Scientist: The target is a bacterial high-potential iron-sulfur protein: MTDETSRRNVLRAGLGMLAGALIPARALAQQKIAQKLVQYQEKPKGPQECDNCLHFVPPASCKMVDGKINPKGWCQLYAPKPKS

The starting antibody Fv, numbered sequentially along each chain, is: VH: QVQLQQSGTELMRPGASVKISCKAFGYTFIIFGMNWMKQRPGQGLDWIGYIFPFNRDTTNNRKFKGKATLTVDRSSSTAYMELSSLTSEDSAVYYCARERPSIEDLDYWGQGTLVTVSA VL: DIVLTQSPTYLAVSLGQRATISCRASESVIDDGIVYLHWYQQKPGQPPKLLIYRADDLESGIPARFSGSGSRTDFTLTINPVETDDVATYYCQQAAGDPTTFGSGTKLEIK

Modelled complex:
Amino acid sequence: MTDETSRRNVLRAGLGMLAGALIPARALAQQKIAQKLVQYQEKPKGPQECDNCLHFVPPASCKMVDGKINPKGWCQLYAPKPKS
Amino acid sequence: QVQLQQSGTELMRPGASVKISCKAFGYTFIIFGMNWMKQRPGQGLDWIGYIFPFNRDTTNNRKFKGKATLTVDRSSSTAYMELSSLTSEDSAVYYCARERPSIEDLDYWGQGTLVTVSA
Amino acid sequence: DIVLTQSPTYLAVSLGQRATISCRASESVIDDGIVYLHWYQQKPGQPPKLLIYRADDLESGIPARFSGSGSRTDFTLTINPVETDDVATYYCQQAAGDPTTFGSGTKLEIK
């Protein structure tokens, strides 16, 4: 029996971490999500902002969203950092 | 605001198939995974599977392999689950629920769809 | 599959007192530093509602009398003080393994 792909692996493959050997869906999956699709904004949503988000990569980028982002911005994929 | 609205009650005969819908409102449908759960009356929750609408990739619980087929219509922001070859064991409430990336919790749930299979 | 064992199955607690619900996983639910253990409340005729994610993070809109703690395999949901609105069944869920699984549930009642 073949092992099924876990939920995390499906999300990772869909967001495109493979080096650029494949074109149709995988080429799209290799790119981060466009800011418009996640409704990115340059200001916080209440206490939520990119610099306290799990996905933030200092100084001005995101693991999931394409392009330069404002540390005080926000998008729909916001998740707070773990308490540790 | 974020809402998942499921299709209504299904009264079915053994051997038939049924397709349940889950329409998403208030968020960008394709960037969040969609999960399906089964719950028999007075019982716990079984995870059926997951679909990522962006690329339509799926992961199914082996327990439901061949029973449940997960699809999406991205243009209508709607997820579907089809149950085939129905038996009385398929009588349950079925839920869709949105998954947050990286957390993988289920932060918004549909209201549930009752499926009753009787001879 | 990761098995989640909840205890107790039934819990009766006086109004204003503390309720403690245990969830034990058959293997660690931590992956790459992230805890994939979540808690839900379900009232009859309603879908489950997320209470706590990643073991101890309170979901927006959930009262602060709900809290979570634990590590690796042993987790606790605490309700303090218990109110009448808390009469429900509580489920833990793990998303660390494939498939994701739920605990068998703990039914909370007021005695």

Colleague: However plausible they seem, the structures and binding effects here are computed, not measured.

Scientist: Would heavy E104I/light D31Y help or hurt the interaction with the target?

Colleague: Help, the predictions say, so this becomes the parent sequence. Heavy Glu104 had salt bridges to target Arg7 and Arg8, and light Asp31 to Arg8. In a shifted pose, Ile104 lies against target Ile23 and Arg26, Tyr31 meets target Leu22, and heavy Glu99 pairs with Arg26. The less polar side chains may suit this hydrophobic patch, though their contributions can't be separated.

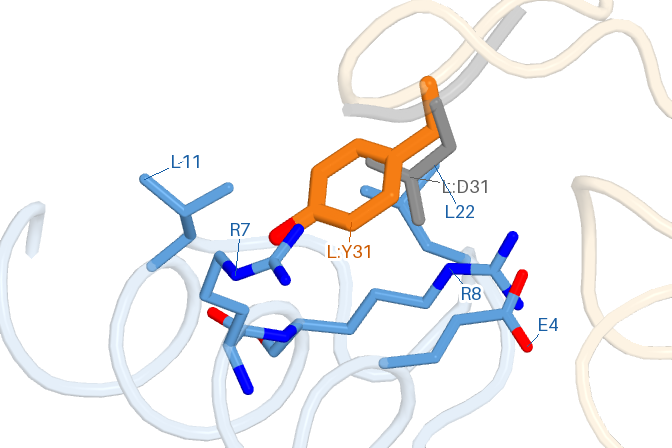
Light D31Y near target Arg7, Arg8 and Leu22, with the old binder overlaid on the new pose (old side chain gray, new orange, target blue). Only one of the repeated predictions is pictured each time, with dashes for its possible hydrogen bonds; the description keeps to bonds found in a majority of the models.

Scientist: Tell me what heavy T28V/light Y53H/light D57I does to affinity.

Colleague: It lowers predicted affinity. Heavy Val28 keeps the backbone hydrogen bond to target Gln76 but lacks the hydroxyl that bonded to Gln39 and Gln76. Light His53 still meets target Pro80, while light Ile57 moves from target Lys83 to Pro82. Heavy Ser102 also loses target His55, so lost polar contacts may be the cost.

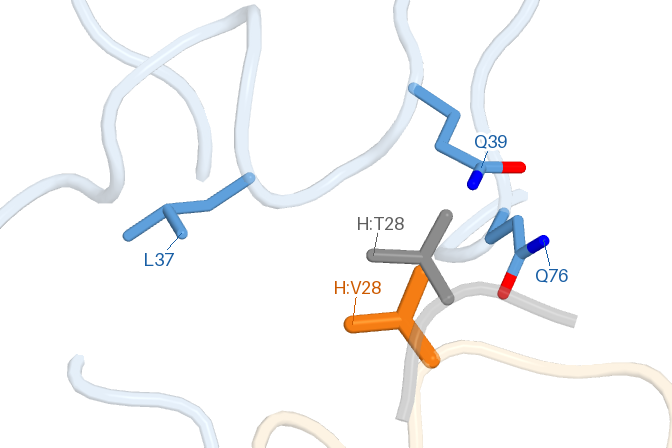
Heavy T28V beside target Leu37, Gln39 and Gln76.

Scientist: Would light D56G/D57N be a step backward?

Colleague: Yes, a large one in the predictions, with no reliable pose. Light Asp56 had a backbone hydrogen bond to target Lys83, and Asp57 rested against that lysine. Removing both negative charges may weaken attraction to the target's basic tail.

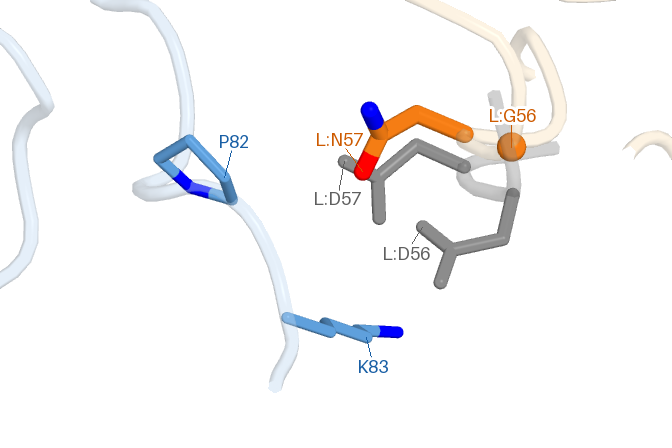
Light D56G/D57N with target Pro82 and Lys83.

Scientist: Does heavy F52I/light D56E help or hurt?

Colleague: It is predicted to hurt. Neither Phe nor Ile at heavy 52 holds a steady contact. Light Glu56 keeps the charge, yet only grazes target Lys83, losing the backbone hydrogen bond, and light Asp57 loses Lys83 too. Side-chain length may matter here, though the heavy mutation could contribute.

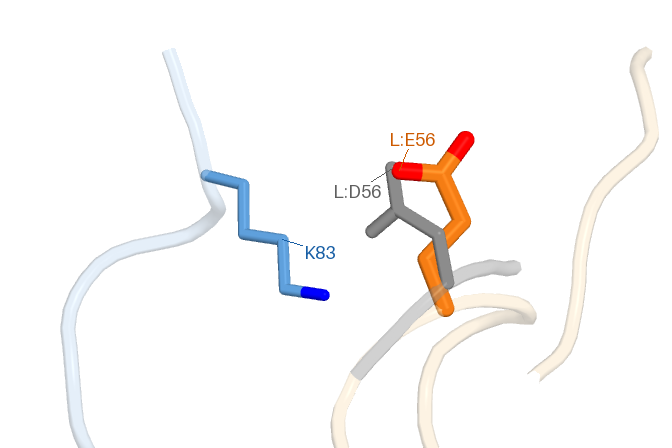
Light D56E with target Lys83.

Scientist: What does heavy D57E do to affinity?

Colleague: It leaves predicted affinity about unchanged, and the parent sequence stays. Neither acid touches the target consistently, so the extra length presumably has little to act on.

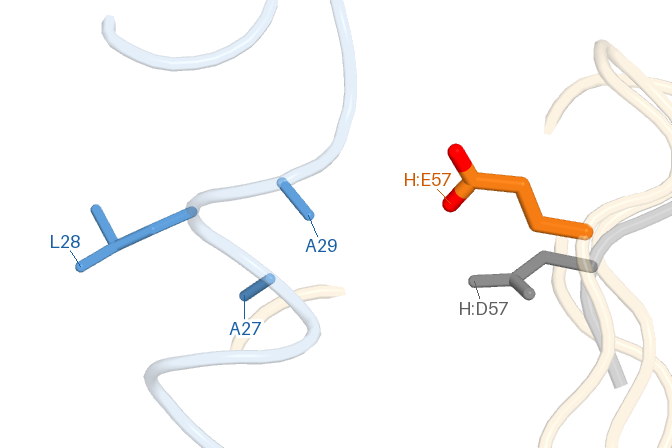
Heavy D57E near target Ala27, Leu28 and Ala29.

Scientist: Would heavy F52W/light T100Y set the binder back?

Colleague: No, the prediction is more like standing still, and neither is kept. The old residues had no lasting contacts. Heavy Trp52 now reaches target Gln30 and Ile33, while light Tyr100 touches target Ile23 and hydrogen-bonds to Arg26. The contacts don't explain why this brings no gain.

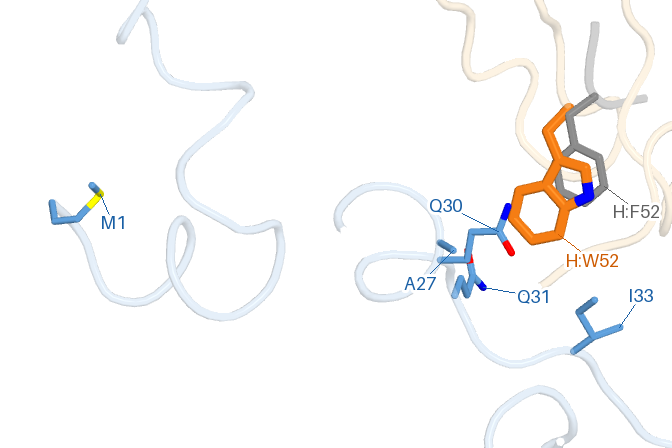
Heavy F52W near target Gln30, Gln31 and Ile33.

Scientist: Would heavy F52H/heavy P101S/light A96G help or hurt?

Colleague: Hurt badly, by prediction, leaving no trustworthy pose. Heavy Pro101 had nestled against target Met64 and Leu77, whereas heavy Phe52 and light Ala96 made little contact. Serine offers less nonpolar surface, and both it and glycine could loosen their loops, but no mutation can be singled out.

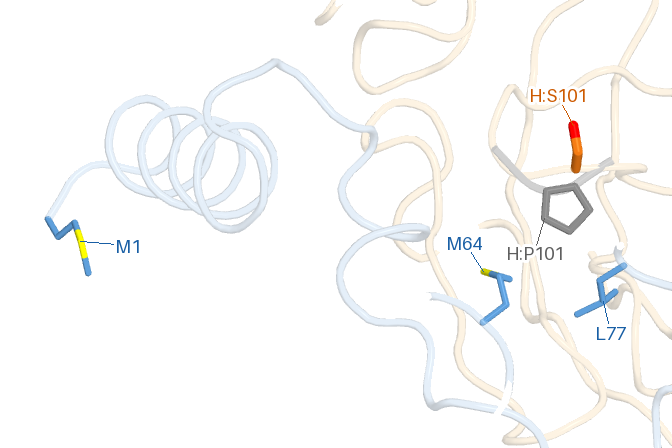
Heavy P101S with target Met64 and Leu77.

Scientist: Tell me how heavy F32Y/S102H affects affinity.

Colleague: The modelled affinity falls. Heavy Tyr32 keeps phenylalanine's contact with target Leu77 and hydrogen-bonds to the Gln76 backbone. Heavy His102 touches target His55, Lys63 and Met64 but loses serine's hydrogen bond to His55. Heavy Thr28 also loses target Gln39, and light Tyr53 loses target Pro80, so the added bulk may displace other contacts.

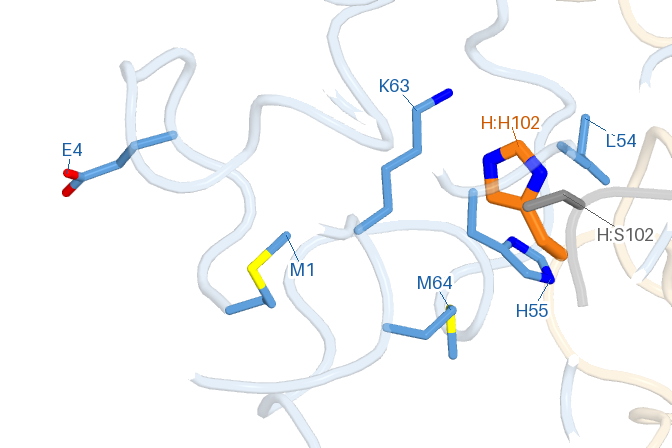
Heavy S102H near target His55, Lys63 and Met64.

Scientist: Is light A95I a step backward?

Colleague: Yes, predicted binding worsens. Light Ala95 only brushed target Ile23. Isoleucine reaches target Arg26, but the pose moves and heavy Thr28 loses its hydrogen bond to target Gln39. I infer that a branched side chain fits poorly here.

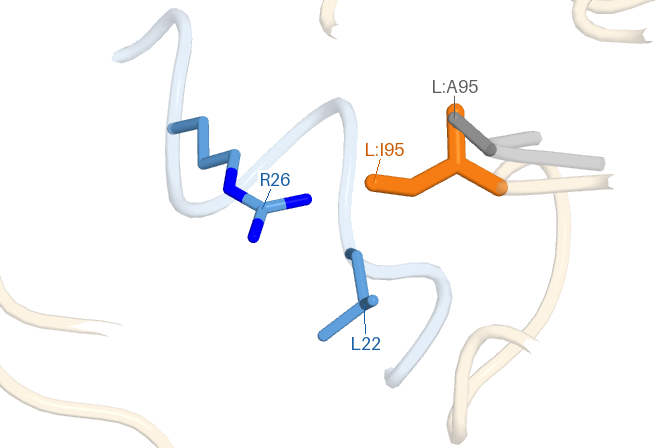
Light A95I with target Leu22 and Arg26.

Scientist: Would heavy T28L/heavy F32N/light A95T help or hurt?

Colleague: It is predicted to hurt greatly, and no dependable pose emerges. Leucine can't supply heavy Thr28's side-chain hydrogen bonds to target Gln39 and Gln76, and asparagine lacks the ring that heavy Phe32 laid against Gln76 and Leu77. Light 95 becomes branched again. Any of these could contribute.

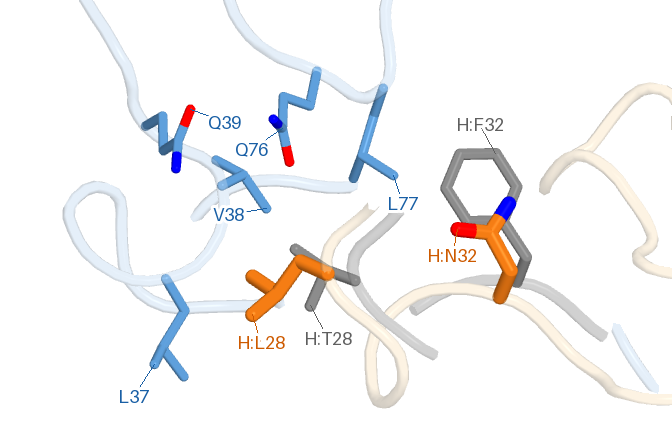
Heavy T28L/F32N near target Gln39, Gln76 and Leu77.

Scientist: What does heavy P101H do to affinity?

Colleague: It raises predicted affinity and joins the parent sequence. Histidine keeps proline's contacts with target Met64 and Leu77. As the pose adjusts, heavy Glu99 settles against target Arg26 and light Tyr31 reaches target Ile23. The ring may preserve local packing while letting the loop sit better.

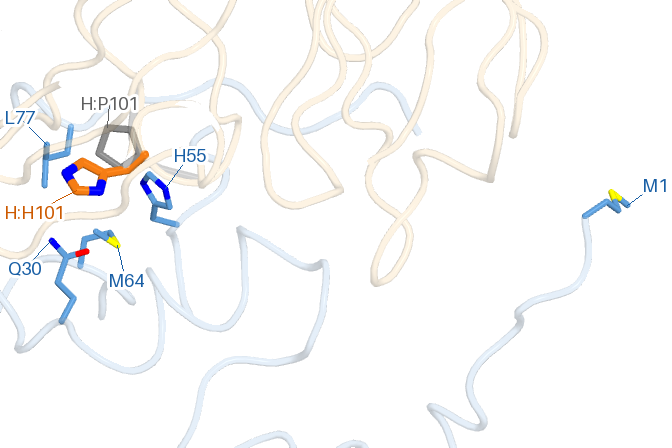
Heavy P101H with target His55, Met64 and Leu77.

Scientist: Would heavy F32V be a step backward?

Colleague: Yes, computed binding worsens sharply. Heavy Phe32 lay against target Gln76 and Leu77, but valine holds neither. Heavy Ile31 loses Gln76 as well, and the packing just gained at target Arg26 and Ile23 disappears. Being hydrophobic seems insufficient without the ring's reach.

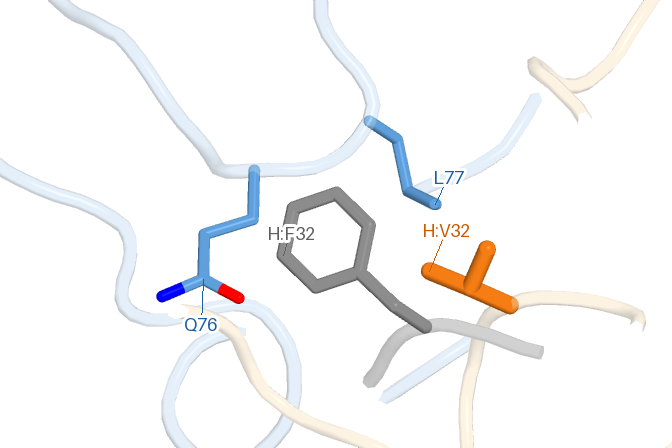
Heavy F32V with target Gln76 and Leu77.

Scientist: Does light D98Q help or hurt?

Colleague: Hurt, according to the predictions. Light Asp98 touched target Leu22 and made a backbone-to-backbone hydrogen bond with Gly20. Glutamine merely skims target Ala19 and Ala21, and light Ala96 loses its backbone bond to Leu22. Aspartate may help hold this loop in shape.

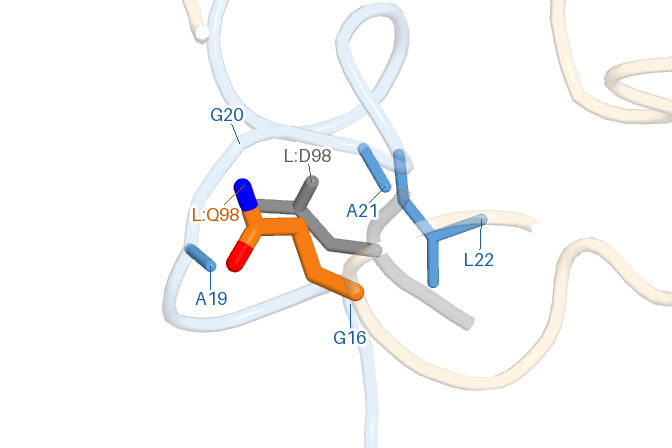
Light D98Q near target Ala19, Gly20, Ala21 and Leu22.

Scientist: Tell me what heavy Y50D/heavy D57I/light R54Y does to affinity.

Colleague: It lowers predicted affinity steeply. Heavy Tyr50 rested on target Arg26, whereas Asp50 pairs with Arg7 and Arg8, and heavy Glu99 switches from Arg26 to Arg8. Heavy 57 remains marginal. Light Tyr54 still touches target Pro82 but loses arginine's hydrogen bonds to the Pro80 and Lys81 backbone. The new salt bridges apparently can't offset these losses.

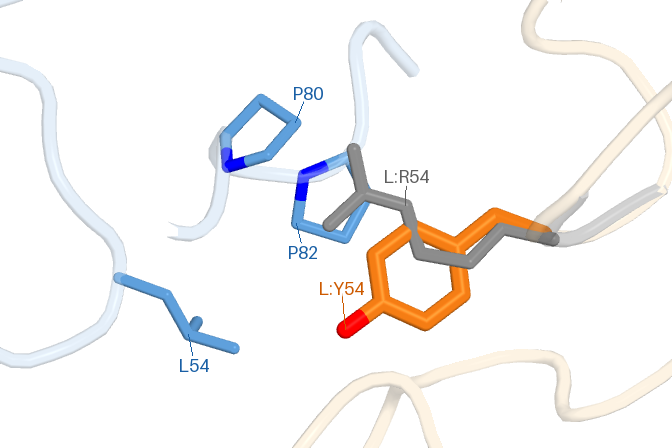
Light R54Y near target Pro80 and Pro82, with the old binder overlaid on the new pose.

Scientist: Would heavy S102K/I104E set the binder back?

Colleague: Yes, a long way in the predictions. Heavy Lys102 gives up serine's hydrogen bond to target His55, lying against Leu54 and His55 and bonding to the Arg12 backbone. Heavy Glu104 trades contact with target Ile23 for a salt bridge to Arg26, and light Tyr31 and Tyr36 lose Ile23 too. Leaving that hydrophobic patch may outweigh the charge pairing.

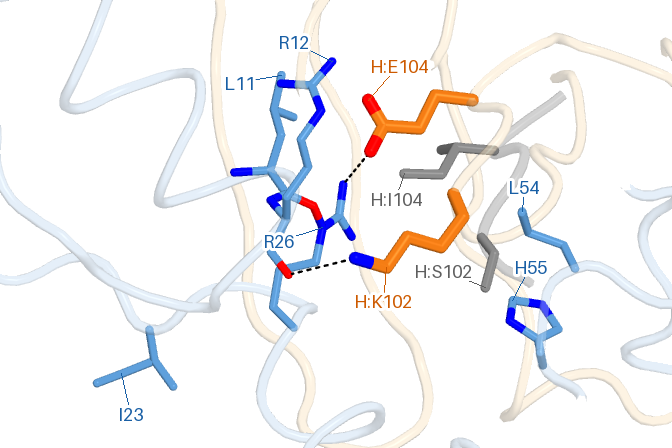
Heavy S102K/I104E with target Arg12, Ile23, Arg26 and His55.

Scientist: Would heavy S102G/heavy I104R/light G97Q help or hurt?

Colleague: Help, by prediction, making this the parent sequence. Heavy Gly102 loses serine's hydrogen bond to target His55, but the heavy His101 backbone now supplies one. Heavy Arg104 contacts target Pro24 in place of Ile23, perhaps through its long aliphatic stem. Light 97 remains marginal, and light Ala96 loses its bond to target Leu22. Glycine may let the heavy loop settle, though no mutation is tested alone.

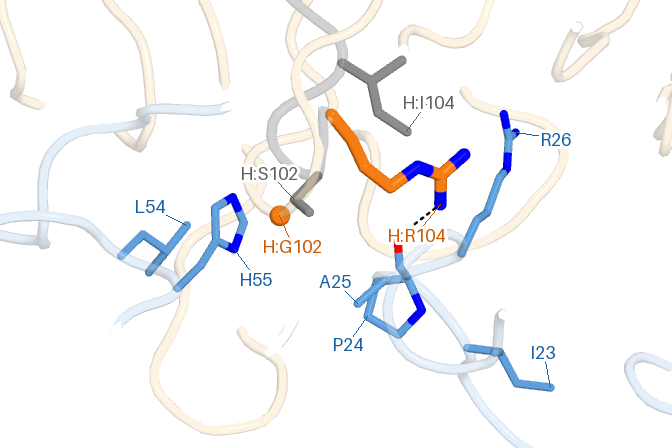
Heavy S102G/I104R near target Ile23, Pro24, Leu54 and His55.

Scientist: How does heavy R56K/light D57G affect affinity?

Colleague: Predicted affinity drops. Heavy 56 has no stable contact either way. Light Asp57 had a salt bridge to target Lys83, which glycine can't make, and heavy Phe54 loses target Gln31 and Ile33. The missing charge pair is a plausible cause.

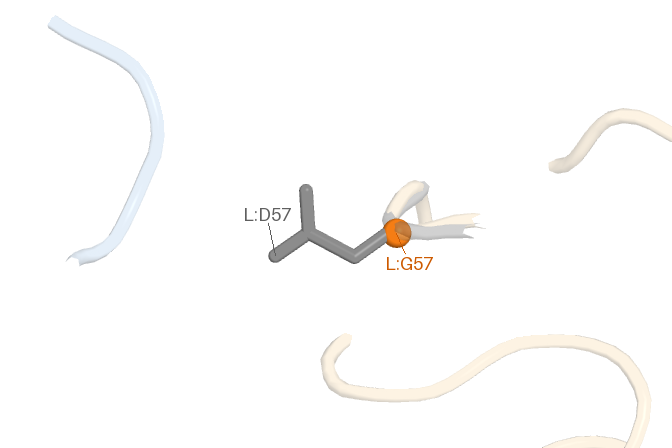
Light D57G, with the old binder overlaid on the new pose and no target residue close enough to draw.

Scientist: Which design comes out best overall?

Colleague: The one carrying heavy P101H/S102G/E104R and light D31Y/G97Q. It is predicted to bind far better than the start, with moderate confidence in the interface. Its sequence is: VH: QVQLQQSGTELMRPGASVKISCKAFGYTFIIFGMNWMKQRPGQGLDWIGYIFPFNRDTTNNRKFKGKATLTVDRSSSTAYMELSSLTSEDSAVYYCARERHGIRDLDYWGQGTLVTVSA VL: DIVLTQSPTYLAVSLGQRATISCRASESVIYDGIVYLHWYQQKPGQPPKLLIYRADDLESGIPARFSGSGSRTDFTLTINPVETDDVATYYCQQAAQDPTTFGSGTKLEIK

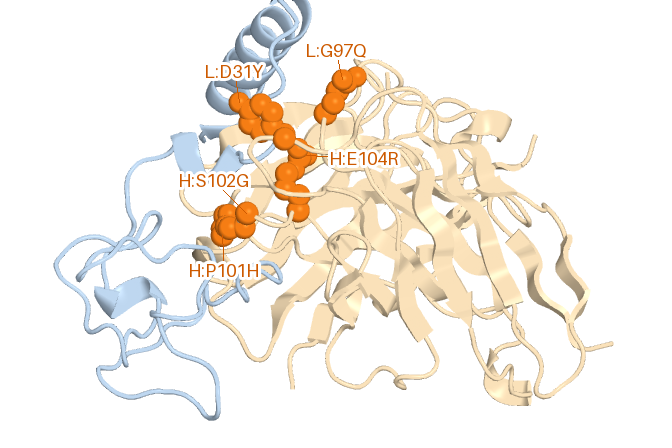
The final complex, with the target pale blue, the binder pale orange and side chains differing from the start as orange spheres.

Scientist: So what does this target want from a binder?

Colleague: The predictions favor hydrogen bonding from heavy Thr28 to target Gln39 and Gln76, with heavy Ile31 and Phe32 covering Leu77 and heavy Phe54 against Ile33 and Leu37. Heavy His101 suits target Met64 and Leu77, with a small neighbor at 102. Target Leu22 to Pro24 takes side chains with nonpolar surface, such as light Tyr31 and heavy Arg104, while target Arg26 is held by heavy Tyr50, heavy Glu99 and light Asp98. The target's tail, Pro80 to Lys83, favors light Tyr53, Arg54, Asp56 and Asp57.

They argue against shrinking heavy Phe32, replacing light Asp98 with glutamine, or branching at light 95. With less certainty, since these mutations come in combinations, they also disfavor bulk at heavy 102, glutamate at heavy 104, and losing heavy Thr28's hydroxyl or the aspartates facing target Lys83. Extra contacts alone, even salt bridges, don't ensure better predicted binding.